The target, a hydrogenase maturation protease from a Rhodospirillaceae bacterium: MTVLFLGVGNLQRADDGAGPALAERLAADQSFAKKGIEVQPHSGEGASLMPLWEGADRVVIVDAMKSGKPLGTICRFDAINDTLKPDVFRYSSHLFGLAEATELSRALGTLPKAMIIYGIEGEEFTFGAAMSAQVEAALAEVETAVRKEFADL

The starting design, a 65-residue minibinder: NPLIEILEELAKKVAGKPEDKRESFKILLPMVYEVIEDYEENGMDPEEAAKIIRYLLKQMRKLAQ

The two are predicted to dock like this:
């Protein structure tokens, strides 16, 4: 059984650091390793995402989004049952990112058995700037939700 | 270039496949060139680049079957 958490983003770019920051917190928690949950930060580049999740039983992803919602808004996407809109996660520096990789994996039949994506609405993405307080607060809520996604292990 | 020869051969085989396979191939092919560019221009780790290219080729071969 392969169970994976991916924290997608860039720690050096303020609100885009939310995913990697959570990955760092969860990687420090030995209960995840004891449950056999693999935890990684990831840039969000799609060609390297796809081989990482192919064949997995469960994948949970946290990524920043910029969709016009209020700062710190949390959205949960079931990537198996929903089509991801490319423009929601397109703020990353990658032309072929998370949404594109998800939809290509769907077309190829290489999606994991279960895949949940948590999006956190960001506003500040400047290199070297601090993460917004609203995103930090949202990250604490997302951490609780992520732990619940793995509660049955 | 052996990689280019492999890609050209796969493209010929995929040309005779259903539209969904042809469309997926059209997305995969440029990703190979982007990984090569990242390796050559941006200092991507050679083992990581090779792993991704092998994965992309695997998917492209499946489409051509």
């Amino acid at each position: 059984m392969t169970v994976l958490f991916l924290g997608v983003g860039n720690l050096q770019r303020a609100d885009d650091g939310a995913g990697p920051a959570l990955a760092e917190r969860l990687a420090a928690d030995q209960s995840f390793a004891k449950k056999g949950i693999e935890v990684q930060p990831h840039s969000g580049e799609g060609a390297s995402l796809m081989p990482l999740w192919e064949g997995a039983d469960r994948v949970v992803i946290v990524d920043a989004m910029k969709s016009g919602k209020p700062l710190g808004t949390i959205c949960r996407f079931d990537a198996i049952n929903d089509t991801l809109k490319p423009d929601v996660f397109r703020y990353s520096s990658h032309l072929f990112g998370l949404a594109e990789a998800t939809e290509l994996s769907r077309a190829l039949g290489t999606l994991p058995k279960a895949m949940i994506i948590y999006g956190i609405e960001g506003e500040e993405f400047t290199f070297g700037a601090a993460m917004s307080a609203q995103v930090e607060a949202a990250l604490a809520e997302v951490e609780t939700a992520v732990r619940k996604e793995f509660a049955d292990l | 270039n052996p990689l280019i020869e492999i890609l050209e051969e796969l493209a010929k085989k995929v040309a005779g496949k259903p539209e969904d396979k042809r469309e997926s191939f059209k997305i995969l092919l440029p990703m190979v060139y982007e990984v090569i560019e990242d390796y050559e221009e941006n200092g991507m780790d050679p083992e990581e680049a090779a792993k991704i290219i092998r994965y992309l080729l695997k998917q492209m071969r499946k489409l051509a079957q």

The site comprised the target's helical residues Gly46, Ala47, Ser48, Met50, Pro51, Leu104, Ala107 and Leu108, along with loop residues Glu45, Glu54, His94, Leu95, Phe96 and Thr110. The binder faced it with its second and third helices. None of these binders was made or assayed, so all structures and binding effects are predictions.

The first variant changed binder leucine 28 to glutamate and tyrosine 55 to phenylalanine. Leu28 had rested against target Leu104 and Leu108, while Tyr55 had contacted Met50 and Pro51 and hydrogen-bonded to Glu54. Predicted binding was far weaker, with no reliable placement on the target. A charge among leucines and the missing hydroxyl were both plausible causes.

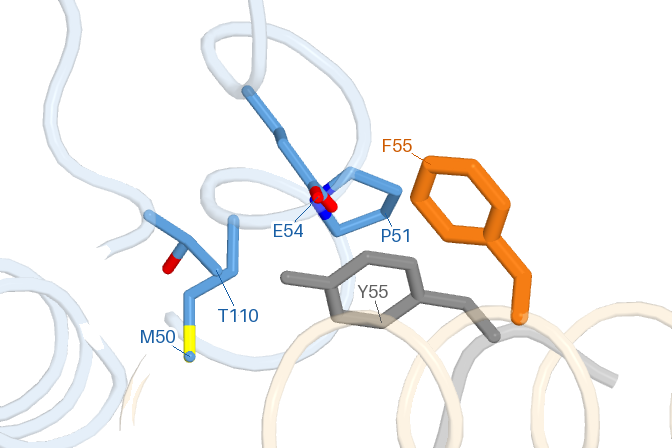
Tyrosine 55 to phenylalanine, overlaid on the earlier pose by target Met50, Pro51 and Glu54, with the old side chain gray, the new one orange and target residues blue. These views use one predicted model apiece and draw its polar contacts as dashes; the discussion ignores those that don't recur across predictions.

Binder methionine 31, which lay against target Ala47 and Phe96, was changed to lysine. The variant came out far behind in the prediction and had no dependable pose. Burying a charge in this nonpolar patch was probably costly.

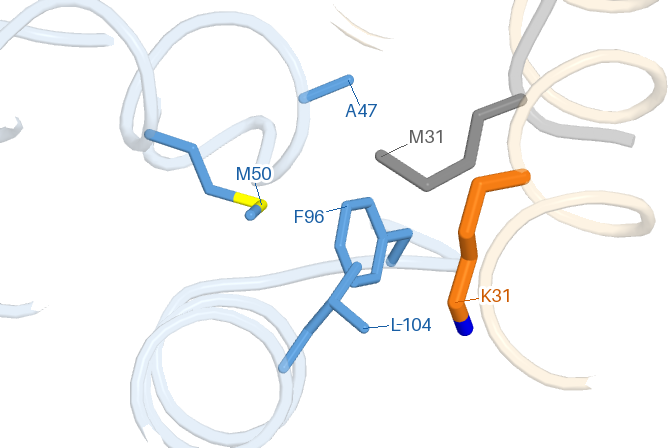
Methionine 31 to lysine, with target Ala47, Met50, Phe96 and Leu104.

Leucine 28 to phenylalanine was paired with tyrosine 55 to phenylalanine, altering the binder's contacts with the two target leucines and with Met50, Pro51 and Glu54. This was a much poorer predicted binder, and its position was uncertain. The ring at 28 may have been too bulky, though the lost hydroxyl could also have been responsible.

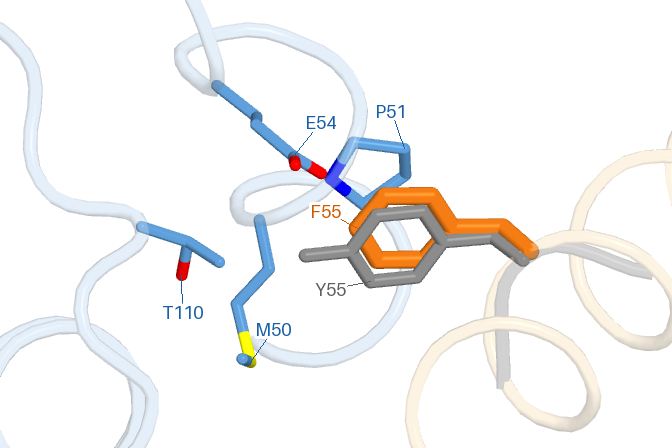
Tyrosine 55 to phenylalanine, overlaid on the earlier pose near target Met50, Pro51 and Glu54.

In the binder's first helix, glutamate 5, which had no lasting target contact, became arginine. Predicted binding was weaker. Arg5 also stayed clear of the target, so contacts did not explain the loss.

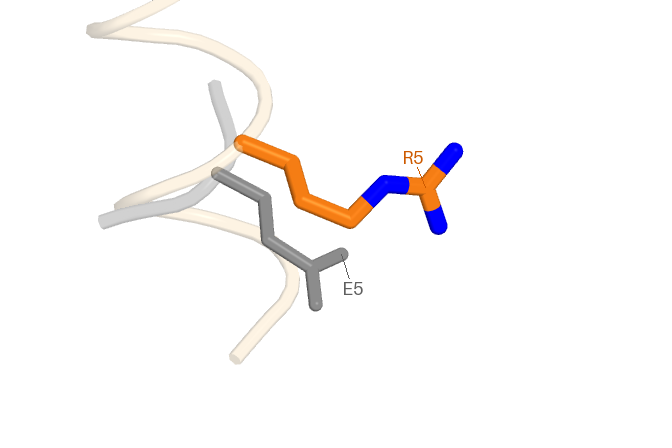
Glutamate 5 to arginine, with no target residue close enough to draw.

Binder leucine 28 to glutamine came with lysine 58 to glutamate. The leucine had sat against target Leu104 and Leu108, and the lysine had grazed Glu54. The variant was expected to be a far weaker binder, and no clear pose emerged. A polar amide may have suited the leucines poorly, or Glu58 may have repelled Glu54.

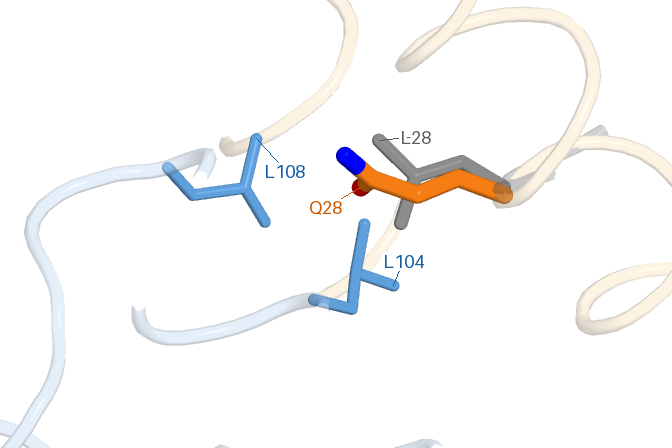
Leucine 28 to glutamine, overlaid on the earlier pose beside target Leu104 and Leu108.

Another variant changed binder isoleucine 27 to methionine, glutamate 34 to asparagine and aspartate 38 to asparagine. Only Ile27 had steadily touched the target, at Phe96 and Leu104. The variant came out ahead in the prediction and became the working design. Met27 kept only Leu104, Asn34 brushed Glu45 and Leu95, Asn38 stayed clear, and binder Gln59 lost its hydrogen bond to Glu54. Shedding negative charge near target Glu45 may have helped, but no single change could be credited.

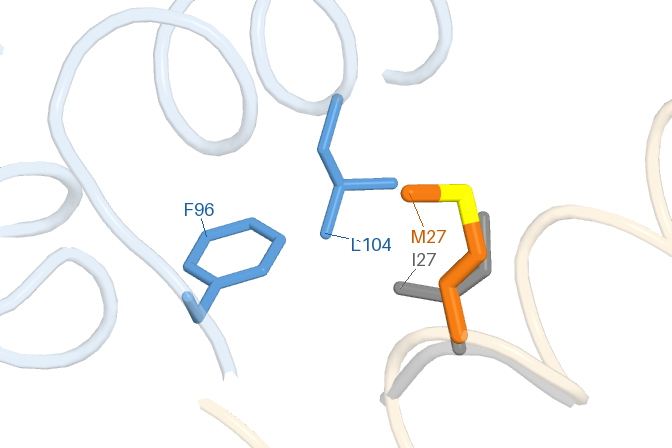
Isoleucine 27 to methionine, with target Phe96 and Leu104.

Binder leucine 28 to methionine was combined with isoleucine 52 to asparagine. The old residues had covered target Leu104 and Leu108, and Ala47 and Ser48, respectively. Predicted binding was much weaker than for the working design. The binder took a different pose in which neither new residue held a contact, suggesting that one or both originals had anchored it.

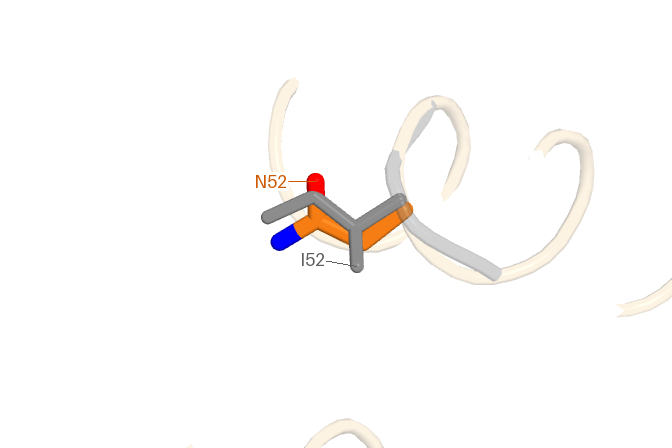
Isoleucine 52 to asparagine, with the old binder overlaid on the new pose and no target residue within drawing range.

Binder methionine 44 became phenylalanine and leucine 56 became tyrosine. Met44 had lightly touched target Glu45 and Ser48, as had Leu56 at Ala47. The pair came out well behind in the prediction, without a trustworthy pose. There may have been too little room for one or both rings.

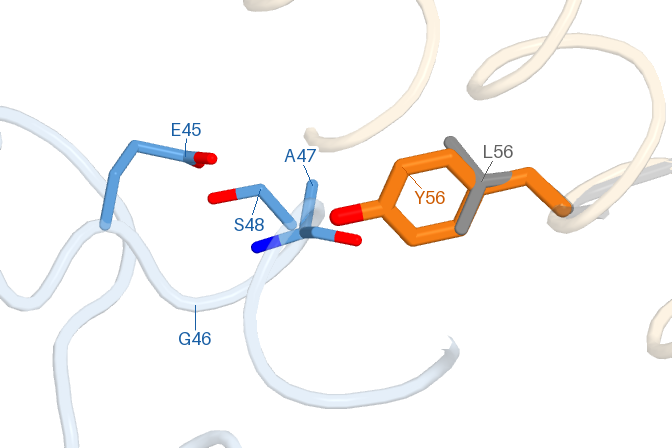
Leucine 56 to tyrosine, overlaid on the earlier pose near target Glu45, Gly46, Ala47 and Ser48.

Asparagine 34 to lysine and leucine 63 to phenylalanine altered the binder's light contact with target Glu45 and Leu95 and its packing against Leu108. The result was a far poorer predicted binder that could not be placed reliably. Any attraction between Lys34 and Glu45 was evidently insufficient, and Phe63 may have crowded Leu108.

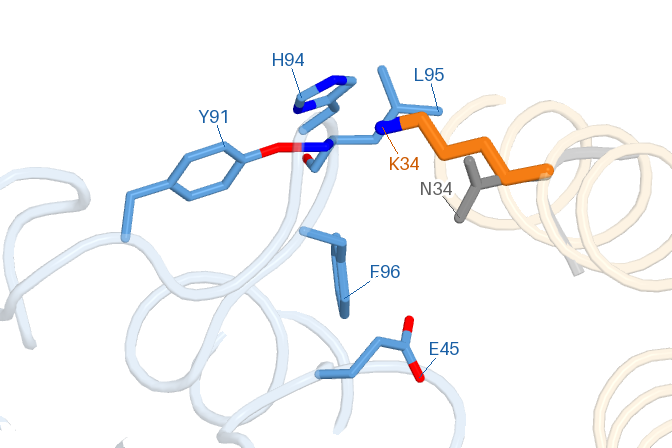
Asparagine 34 to lysine, overlaid on the earlier pose near target Glu45, His94, Leu95 and Phe96.

Binder asparagine 34 to isoleucine was tried with isoleucine 52 to valine, the old residues having met target Glu45 and Leu95, and Ala47 and Ser48. Predicted binding was far weaker. Ile34 skimmed Glu45 and Phe96 and Val52 kept both partners, so the contacts hardly accounted for so large a loss.

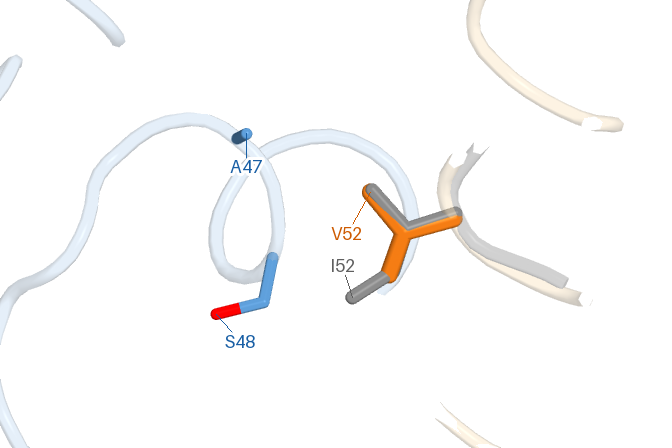
Isoleucine 52 to valine, with target Ala47 and Ser48.

Binder methionine 27 to aspartate, proline 30 to tryptophan and glutamine 59 to arginine were introduced together. Met27 had leaned on target Leu104 and Gln59 on Leu108, while Pro30 had no steady partner. The variant was expected to be a much weaker binder, and its pose was unresolved. Charges beside the leucines or the bulk of tryptophan could each have interfered.

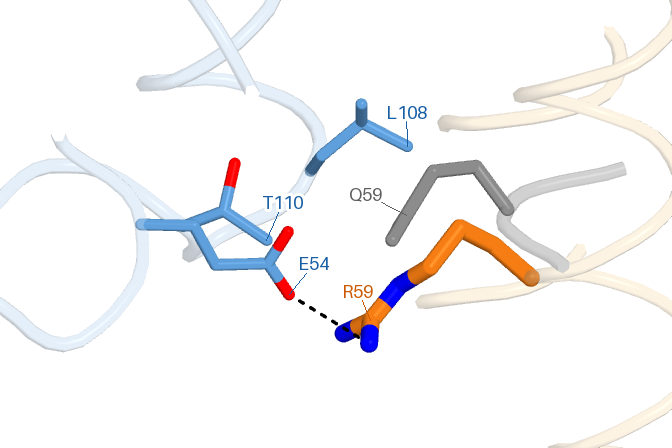
Glutamine 59 to arginine, with target Glu54, Leu108 and Thr110.

Binder tyrosine 55, with its contacts to target Met50, Pro51 and Glu54, was changed to leucine alone. It came out far behind in the prediction, lacking a settled pose. Leucine offered neither the broad ring nor the hydrogen-bonding group, and probably could not span this surface.

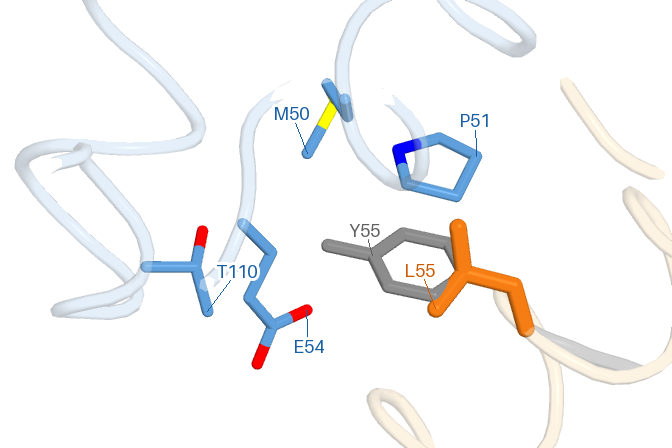
Tyrosine 55 to leucine, overlaid on the earlier pose near target Met50, Pro51 and Glu54.

Proline 30 to alanine replaced a residue in the binder's second helix that had no steady target contact. This was a better predicted binder and became the working design. Ala30 met target Phe96, Met27 regained Phe96, and Met31 reached Met50. Proline disrupts helical hydrogen bonding, so removing it probably let the helix sit more snugly.

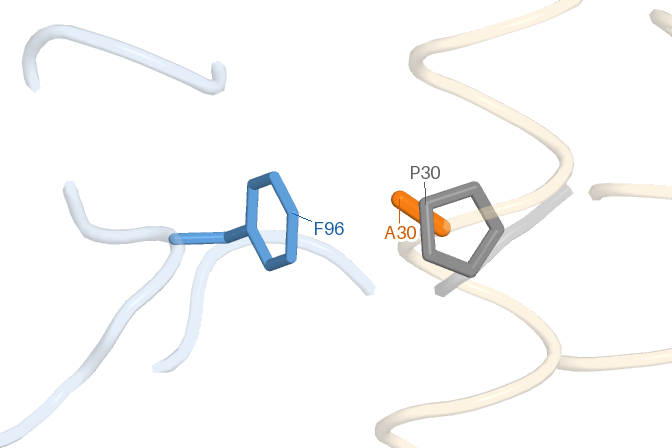
Proline 30 to alanine, with target Phe96.

Binder glycine 16, out of contact in the first helix, became serine. Predicted binding was essentially unchanged, and the glycine was kept. Ser16 likewise found no target partner, consistent with the neutral result.

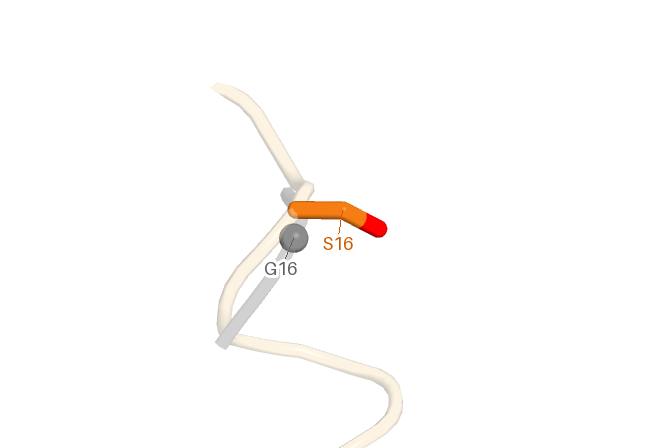
Glycine 16 to serine, with no target residue near enough to show.

Binder tyrosine 55 to histidine put a smaller ring where tyrosine had engaged target Met50, Pro51 and Glu54. Predicted binding was much weaker. His55 kept Pro51 and the hydrogen bond to Glu54 but no longer packed against Met50 or Glu54, while binder Met31 picked up Gly46. The hydrogen bond apparently could not compensate for tyrosine's wider coverage.

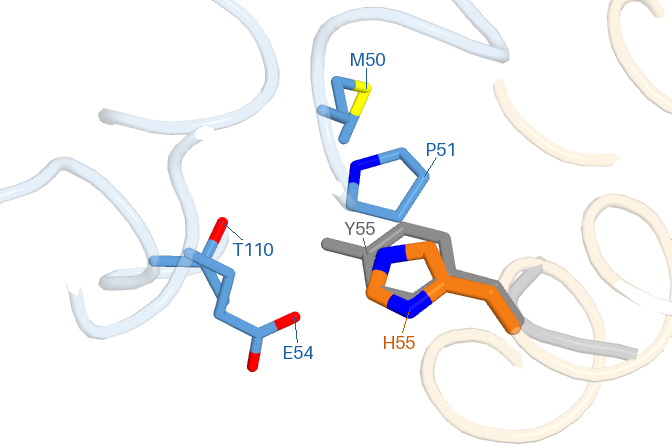
Tyrosine 55 to histidine, with target Met50, Pro51 and Glu54.

Binder leucine 56, just in reach of target Ala47, was changed to isoleucine. The variant came out behind in the prediction. Ile56 held no steady contact, and binder Met31 lost a contact with Leu104. Branching closer to the backbone may have disturbed a fit that depended on leucine's shape.

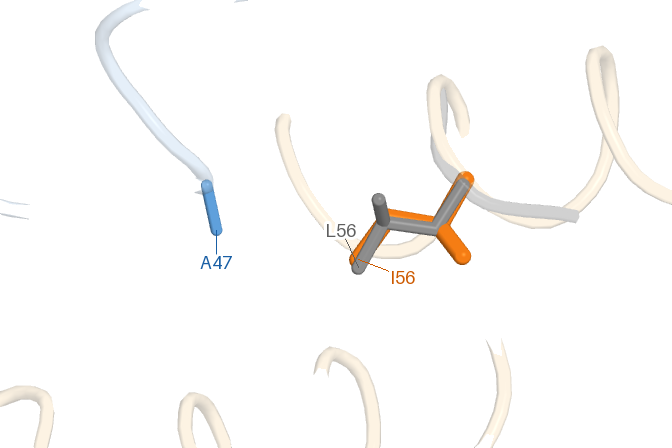
Leucine 56 to isoleucine, with target Ala47.

Binder asparagine 42 to leucine was paired with lysine 51 to arginine. Asn42 had grazed target Glu45 and His94, and Lys51 had no regular contact. Predicted binding was stronger, and both changes entered the working design. Leu42 packed against Glu45, Arg51 stayed clear, and binder Met31 lost Met50. Leucine may have covered the nonpolar stem of Glu45, although its effect was not separated from that of Arg51.

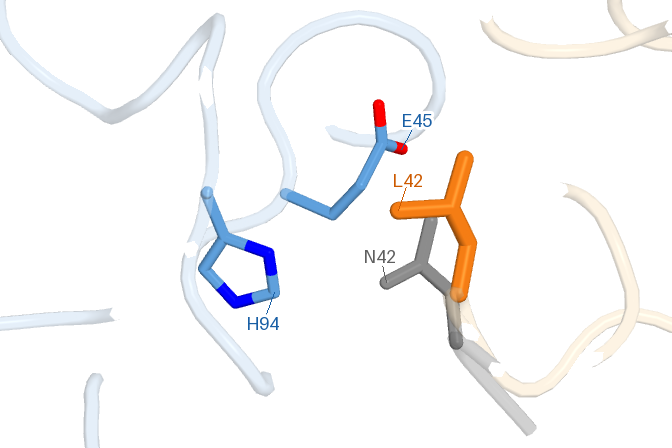
Asparagine 42 to leucine, with target Glu45 and His94.

Proline 18, in a binder loop with no steady target contact, became serine. The variant was a far poorer predicted binder with no convincing pose. No lost contact explained this, though proline's rigidity may have helped to position the helices.

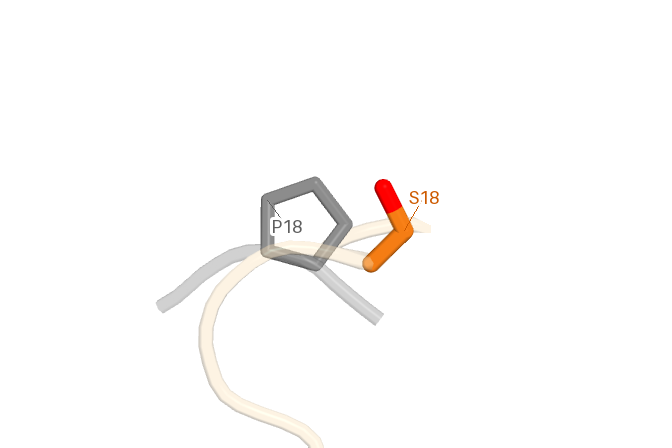
Proline 18 to serine, overlaid on the earlier pose with no target residue close enough to draw.

The best design carried Met27, Ala30, Asn34, Asn38, Leu42 and Arg51. It came out far ahead of the starting design in the prediction, with a confidently modelled interface.

Its sequence: NPLIEILEELAKKVAGKPEDKRESFKMLLAMVYNVIENYEELGMDPEEAARIIRYLLKQMRKLAQ

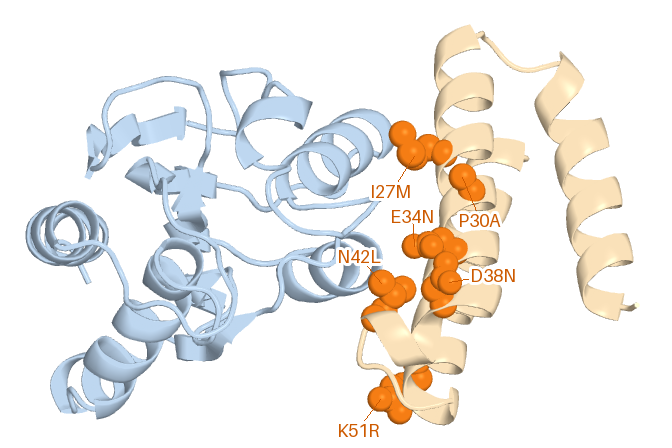
The final complex, with the target pale blue, the binder pale orange and side chains that differ from the start as orange spheres.

The predictions favored a largely nonpolar binder face, with Met27, Leu28 and Met31 covering target Phe96, Leu104, Leu108 and Ala47. Binder Ile52 lay against Ala47 and Ser48, Leu42 against Glu45, and Gln59 and Leu63 against Leu108. Position 55 needed tyrosine's combination of a broad ring over Met50 and Pro51 and a hydrogen bond to Glu54. Alanine was preferred to proline at helical position 30, and neutral residues at 34 and 38 accompanied a predicted gain.

The predictions argued against lysine at binder position 31, smaller side chains at 55, and replacing Leu56, loop Pro18 or Glu5 with the residues tried. Every variant that altered Leu28 or Ile52, or added an aromatic ring at 30, 44, 56 or 63, also fell far behind, although each carried more than one change.